A nanobody against a CZB domain-containing protein

One glutamate stood out on the helical surface of our target, a CZB domain-containing protein from Cytophagales: the starting nanobody surrounded it with tyrosines and arginines.

Here is the target: MDKIAKQDLIHAKAKHYVFKSKLRAYLEGSTEVSEAILADHNACVLGKWINEVGKVKYDRYTEIAELDTIHQRIHSTAREIIELKKKGEQKAIEAKMTTVNKIGGEIIEKIDELSDRLSEGTI

And the starting nanobody: QVQLVETGGGLVQAGGSLRLSCAASGRSISKYAMAWFRQAPGTEREFVALISYDGNIEYADSVKGRFVISRDNDKNMAYLQMNSLKSEDTAIYYCGASRSWFDDFLRNPDSYRYWGQGTQVTVSS

The two are predicted to dock like this:
Amino acid sequence: MDKIAKQDLIHAKAKHYVFKSKLRAYLEGSTEVSEAILADHNACVLGKWINEVGKVKYDRYTEIAELDTIHQRIHSTAREIIELKKKGEQKAIEAKMTTVNKIGGEIIEKIDELSDRLSEGTI
Amino acid sequence: QVQLVETGGGLVQAGGSLRLSCAASGRSISKYAMAWFRQAPGTEREFVALISYDGNIEYADSVKGRFVISRDNDKNMAYLQMNSLKSEDTAIYYCGASRSWFDDFLRNPDSYRYWGQGTQVTVSS
Repeated sequence: MDKIAKQDLIHAKAKHYVFKSKLRAYLEGSTEVSEAILADHNACVLGKWINEVGKVKYDRYTEIAELDTIHQRIHSTAREIIELKKKGEQKAIEAKMTTVNKIGGEIIEKIDELSDRLSEGTI
Repeated sequence: QVQLVETGGGLVQAGGSLRLSCAASGRSISKYAMAWFRQAPGTEREFVALISYDGNIEYADSVKGRFVISRDNDKNMAYLQMNSLKSEDTAIYYCGASRSWFDDFLRNPDSYRYWGQGTQVTVSS
């Protein structure tokens, strides 16, 4: 895997952790986190990476399309959490956060699968 | 994709000990939370113990002080040492793995994407 591809994948993972930090801050009461960033996968920094880097450079790998789908799903779940928070449904939020945690790990696994594909002959 | 296989179950007298092993393959578990759950007939899966990727450990109150969870990332293994076994510990024990992202919510079985087939532990009086 060349150096540029390795950096691209490191950046994708880092951008995914930005979503984690913003969601946690929102749930803890931060007024600095926009609901739009949580609800809209295209406003998310990982979403921008998928559209501007992933689909441009790596579109021949099915893992990019799969990552895009999984990423949209975590934002769909975040929209549900935002609505539950407005209603004060704390127990339901906790259940949905279990789902977010699972999907968040799945996103990282998909990025790792792409890394394996790009490391042809070294893994 | 991670495959998990539990071993070490069996029949044991009350007060006895067993050690369960969970062998993982497909990926290294070094970045995964590992957990043990159990299920008796007619019940839901019950949390027993977890160990996060960075070594934080939690136990259900019913097993605290009697069970010890551990991991060996070099061997791709997780373990559950069960001491002072009681009839109430009779169940199928399942090993679960979750790719670490949030470490919250790991007591909920829905956090775990990968499961073994389970191993039966039966404690006789």

All structures and outcomes here were predicted by computer, and none was tested experimentally. Numbering runs sequentially along each chain, not by an antibody scheme.

That glutamate was E109, met by the binder's Y32, R99, R113 and Y114. Nearby, the binder's CDR3 loop set W101 among target residues including H16, F19, I74 and V100, and laid F102 against the target's K20, R24, M97 and N101. Every replacement was made in the binder, on the best design so far.

The first design combined W101Y, D104E, N108A and Y114R, and computed binding went down. The nanobody shifted pose: its new tyrosine lay by the target's S115 and D116, away from the tryptophan's site, and the salt bridge to target R24 was gone.

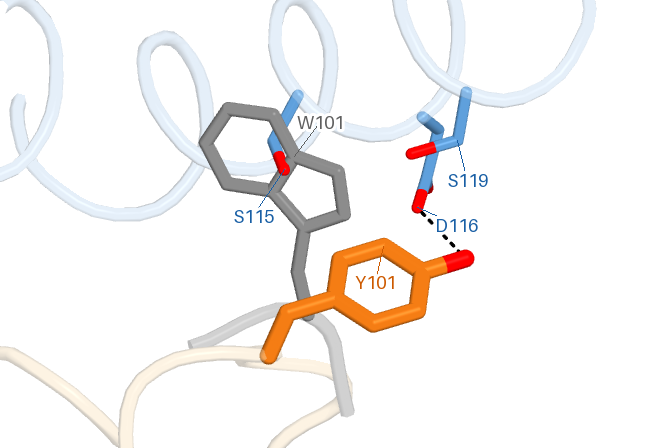
W101Y near target S115 and D116, with the old binder laid onto the new pose, the old side chain gray, the new orange and target residues blue. Throughout, dashed lines are the polar contacts of just the one model drawn; the text follows the consensus of the predictions, so the two can differ.

R27H, F102W, D110F and Y114G together made a far poorer predicted binder. They removed side chains that had bonded to the target's D116 and E109, and enlarged a ring already packed against the helices. No reliable pose emerged to show which mattered.

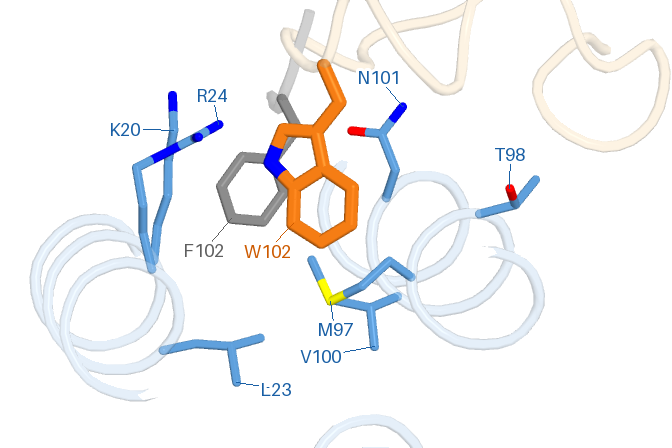
F102W, laid onto the earlier design's pose, near target K20, R24 and M97.

With Y53H, R99S, F105L and R113Q, computed binding fell sharply. Both arginines had touched the target's E109, and binder R113 had also paired with target E106. Losing positive charge beside this acidic patch may have hurt, though the nanobody's placement was uncertain.

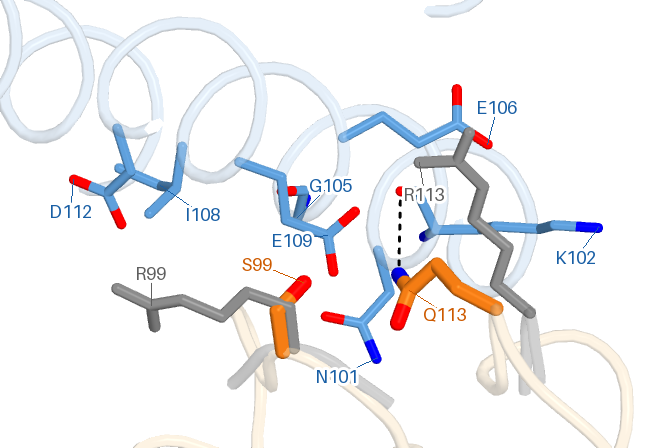
R99S and R113Q beside target G105, E106 and E109.

R99L alone was expected to reduce affinity. The arginine had rested against the target's G105, I108 and E109; with leucine, the complex could not be modelled with confidence.

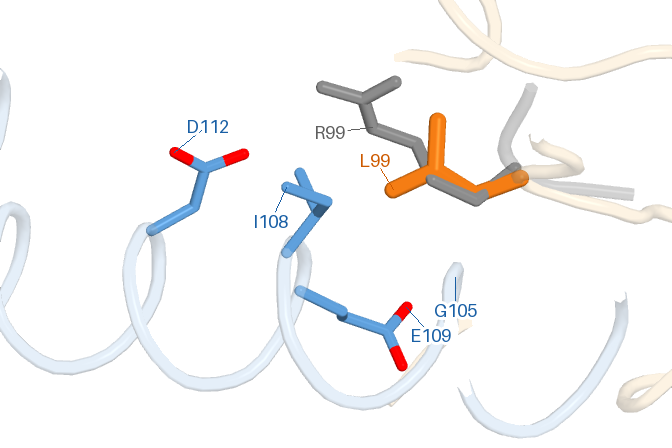
R99L beside target G105, I108 and E109.

R99V, at the same position, left computed binding about level and was not kept. Valine preserved that packing and took a positive charge away from target K13, although binder K31 now approached that lysine. So the arginine's charge seemed dispensable, and leucine's difficulty was perhaps its shape.

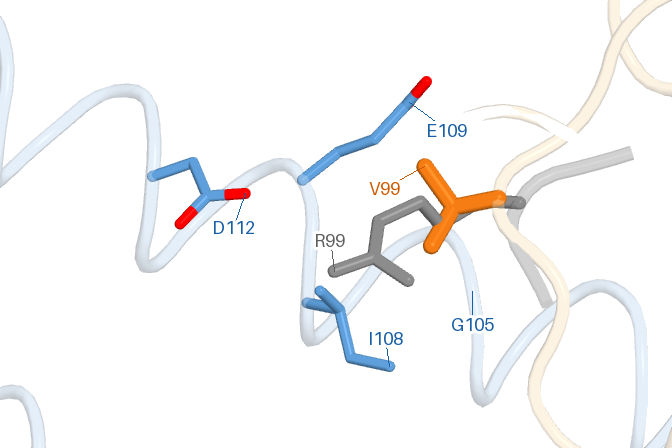
R99V beside target G105, I108 and E109.

Next came R99H, D104Y, R113Y and Y114K, and the modelled interface deteriorated badly. The side chains that had formed salt bridges with target R24, E106 and E109 were gone, a plausible cost, but there was no dependable pose to inspect.

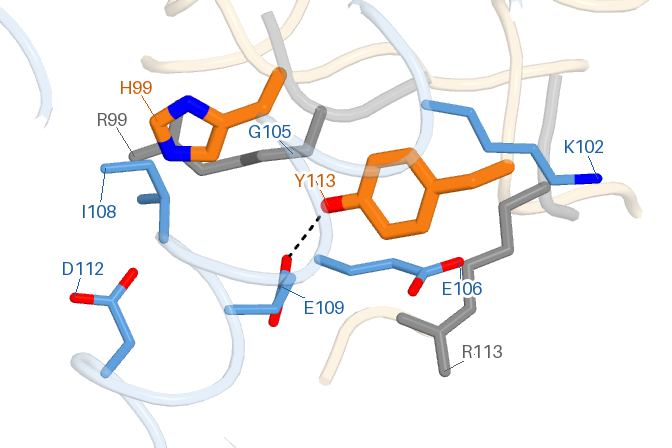
R99H and R113Y near target G105, E106 and E109.

S52T, R99V, S111T and R113K gave a better predicted binder, and all four were carried forward. The new lysine kept the salt bridge to target E109 and lay against K102 and E106, while valine preserved the arginine's packing. Binder T52 made no lasting contact, and T111 only grazed the target. Elsewhere, binder K31 paired with target D112, and W101 gained a backbone hydrogen bond to target N101. This design alone could not apportion the credit.

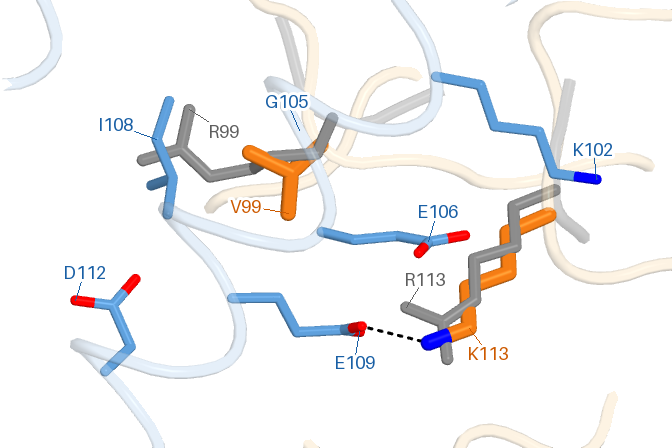
R99V and R113K near target K102, E106 and E109.

On that new background, R27N, D104E, F105Q and Y114H lowered computed binding. The glutamate still paired with target R24, the histidine still bonded to E109, and the glutamine added a hydrogen bond to T98. However, binder R27's salt bridge to target D116 disappeared, as did W101's contact with target I108, and those losses may have outweighed the gains.

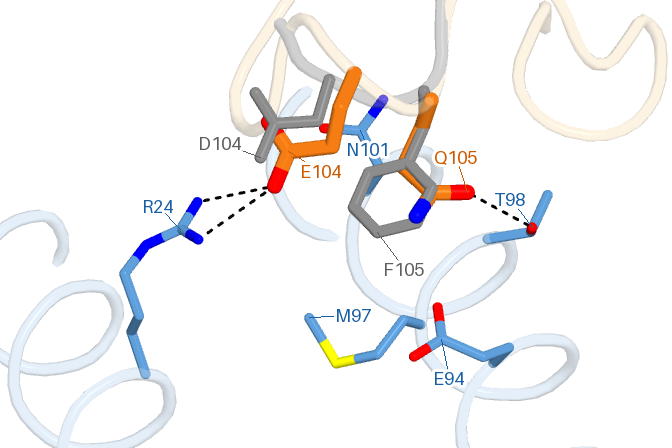
F105Q and D104E near target R24, M97 and T98.

The combination of R27G, W101V, F102Y and D110E was expected to reduce affinity greatly. No trustworthy pose was found. Valine could hardly fill the space that tryptophan had occupied between the target's helices, which made it a suspect, though one among four.

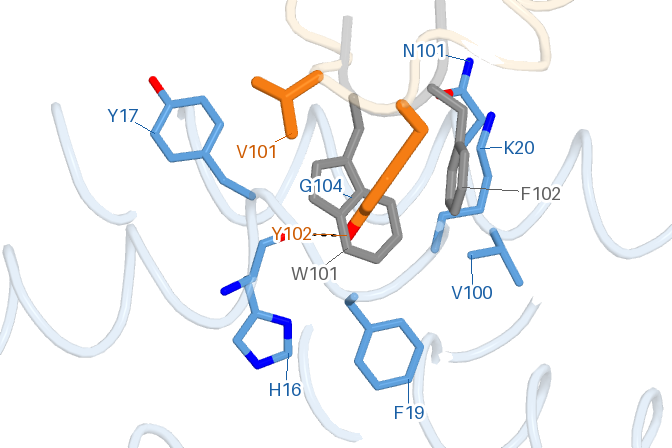
W101V and F102Y among target H16, F19, K20 and V100.

With F105T alone, computed binding went up, and this became the best design so far. The smaller threonine still touched the target's M97 and T98 but no longer N101. Binder S98 gained a hydrogen bond to that asparagine, and F102 reached target L23 and V100, although W101 lost its hydrogen bonds to target H16 and N101. Removing bulk may have let the loop settle more snugly.

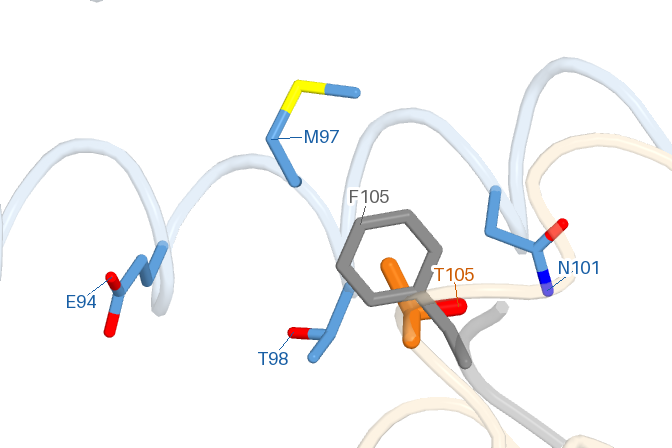
F105T beside target M97, T98 and N101.

F102L, T105R, N108R and Y114I produced a much poorer predicted binder, with no well-defined pose. The set removed an extensively packed ring and a hydroxyl group by target E109, and put long, charged side chains where small ones had touched target T98.

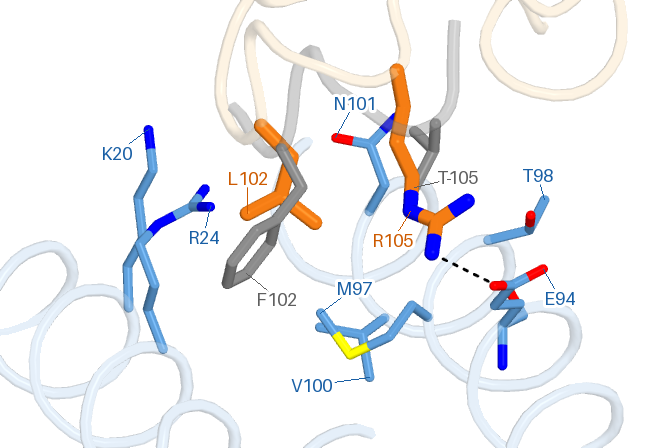
F102L and T105R near target R24, M97 and T98.

F102I by itself sent computed binding steeply down. Isoleucine kept the contacts with target M97, V100 and N101, including the backbone hydrogen bond, but lost K20, L23 and R24. The phenylalanine ring apparently spanned two helices, while the shorter, branched side chain reached only one.

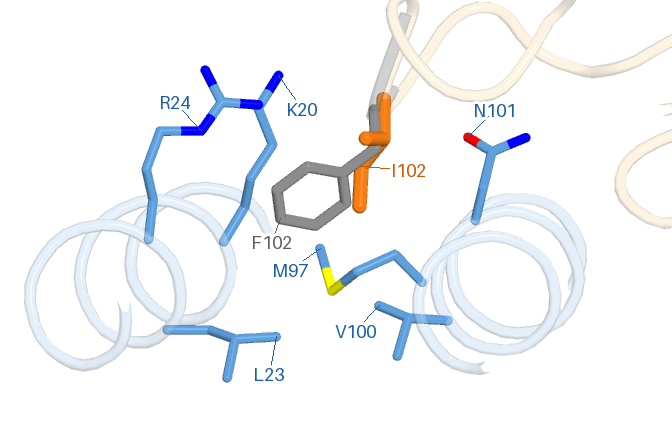
F102I among target K20, L23, R24, M97 and V100.

After T111W, the modelled interface deteriorated severely. In the best design so far, this threonine had come to rest on target T98 and hydrogen-bond to N101. Tryptophan was probably too large for that spot, though its own position remained unresolved.

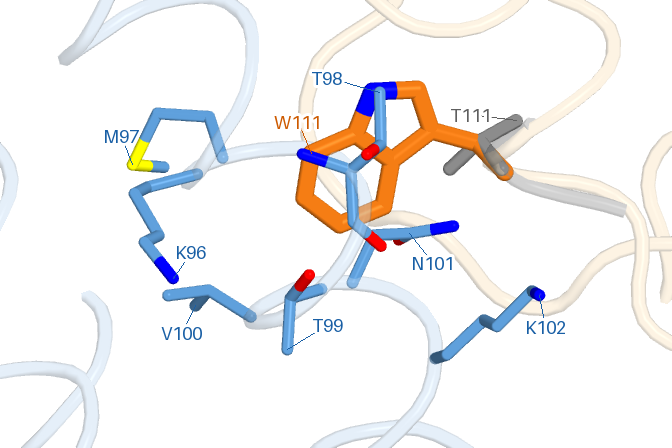
T111W, laid onto the earlier design's pose, near target T98, N101 and K102.

D110E was expected to reduce affinity. Glutamate retained the charge and the backbone hydrogen bond to target K102, but lost the aspartate's packing against T98. The shorter acid seemed to fit better, even though other loop residues gained contacts with target N101.

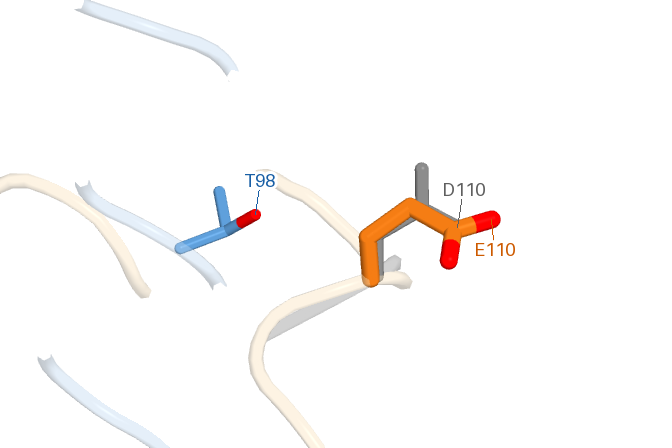
D110E beside target T98.

Computed binding dropped a long way with F102Y, D104R, N108Y and D110N. The arginine faced target R24 with a like charge where aspartate had formed a salt bridge, although it found a partner in target E28. Binder Y102 lost touch with target L23, R24 and V100, and N110 only brushed the surface, while Y108 stayed on target T98. Repulsion and looser packing may both have contributed.

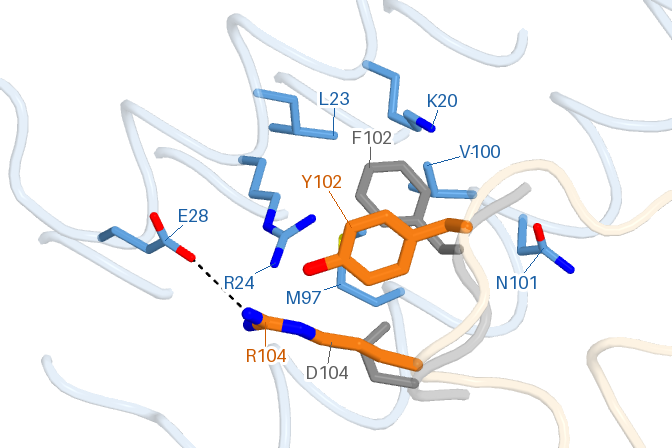
F102Y and D104R near target L23, R24, E28 and M97.

T111S, a return to the starting residue, made a poorer predicted binder. Serine gave up the packing on target T98 and the hydrogen bond to N101, and binder D110 also slipped off T98. Threonine's methyl group presumably helped seat this stretch of loop.

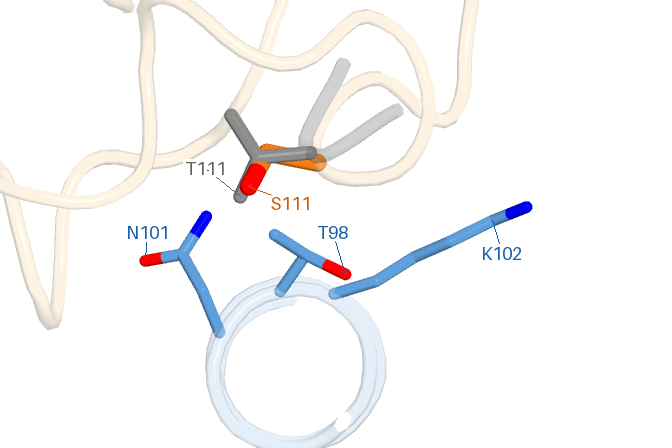
T111S beside target T98, N101 and K102.

For T111N, the expected loss of affinity was large, and no pose was convincing. Asparagine can form hydrogen bonds too, so polarity alone seemed insufficient beside target T98 and N101. Threonine's compact, branched shape probably mattered as well.

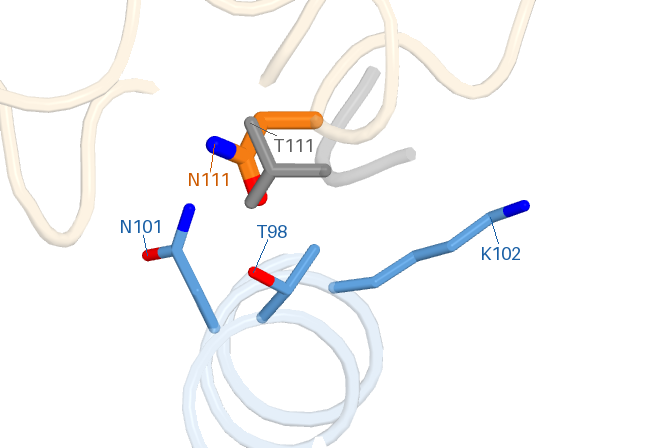
T111N beside target T98, N101 and K102.

With R27P, W101F, D110N and K113T, the modelled interface deteriorated markedly. Binder R27 had been pairing with target E109 and E113, and binder K113 with E106 and E109. Both charges were removed as the central ring shrank, and without a reliable structure the causes could not be separated.

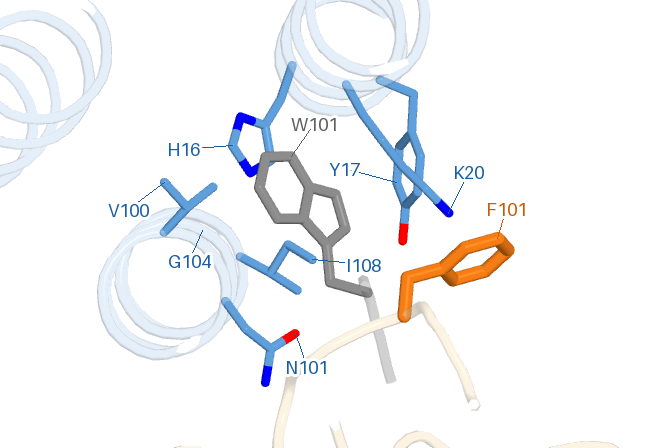
W101F, laid onto the earlier design's pose, among target H16, Y17, V100 and I108.

The best design overall carried S52T, R99V, F105T, S111T and R113K. It was a far better predicted binder than the start, with a confidently modelled interface.

Its sequence: QVQLVETGGGLVQAGGSLRLSCAASGRSISKYAMAWFRQAPGTEREFVALITYDGNIEYADSVKGRFVISRDNDKNMAYLQMNSLKSEDTAIYYCGASVSWFDDTLRNPDTYKYWGQGTQVTVSS

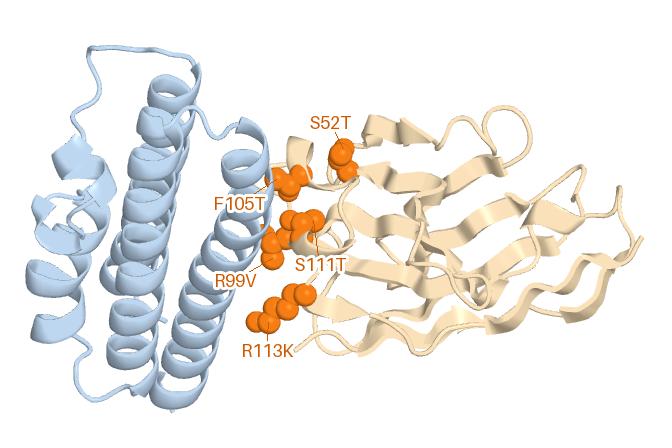
The whole final complex, with the target pale blue, the binder pale orange and side chains that differ from the start as orange spheres.

So what did this target want? The predictions favored an interface carried by CDR3, with tryptophan at binder position 101 and phenylalanine at 102 spanning the helices, although the tryptophan was never replaced alone. They favored compact side chains around the target's T98, namely the binder's T105, D110 and T111, while valine or arginine served at binder position 99. They also favored matching charges, on evidence from combined replacements: binder D104 opposite target R24, and binder R27 and K113 at the acidic patch around target E109, to which binder Y32 and Y114 supplied hydrogen bonds.

On the binder, the predictions argued against leucine at 99, isoleucine at 102, a longer acid at 110, and serine, asparagine or tryptophan at 111. Less directly, they discouraged shrinking the tryptophan at 101 or facing the target's R24 with another positive charge.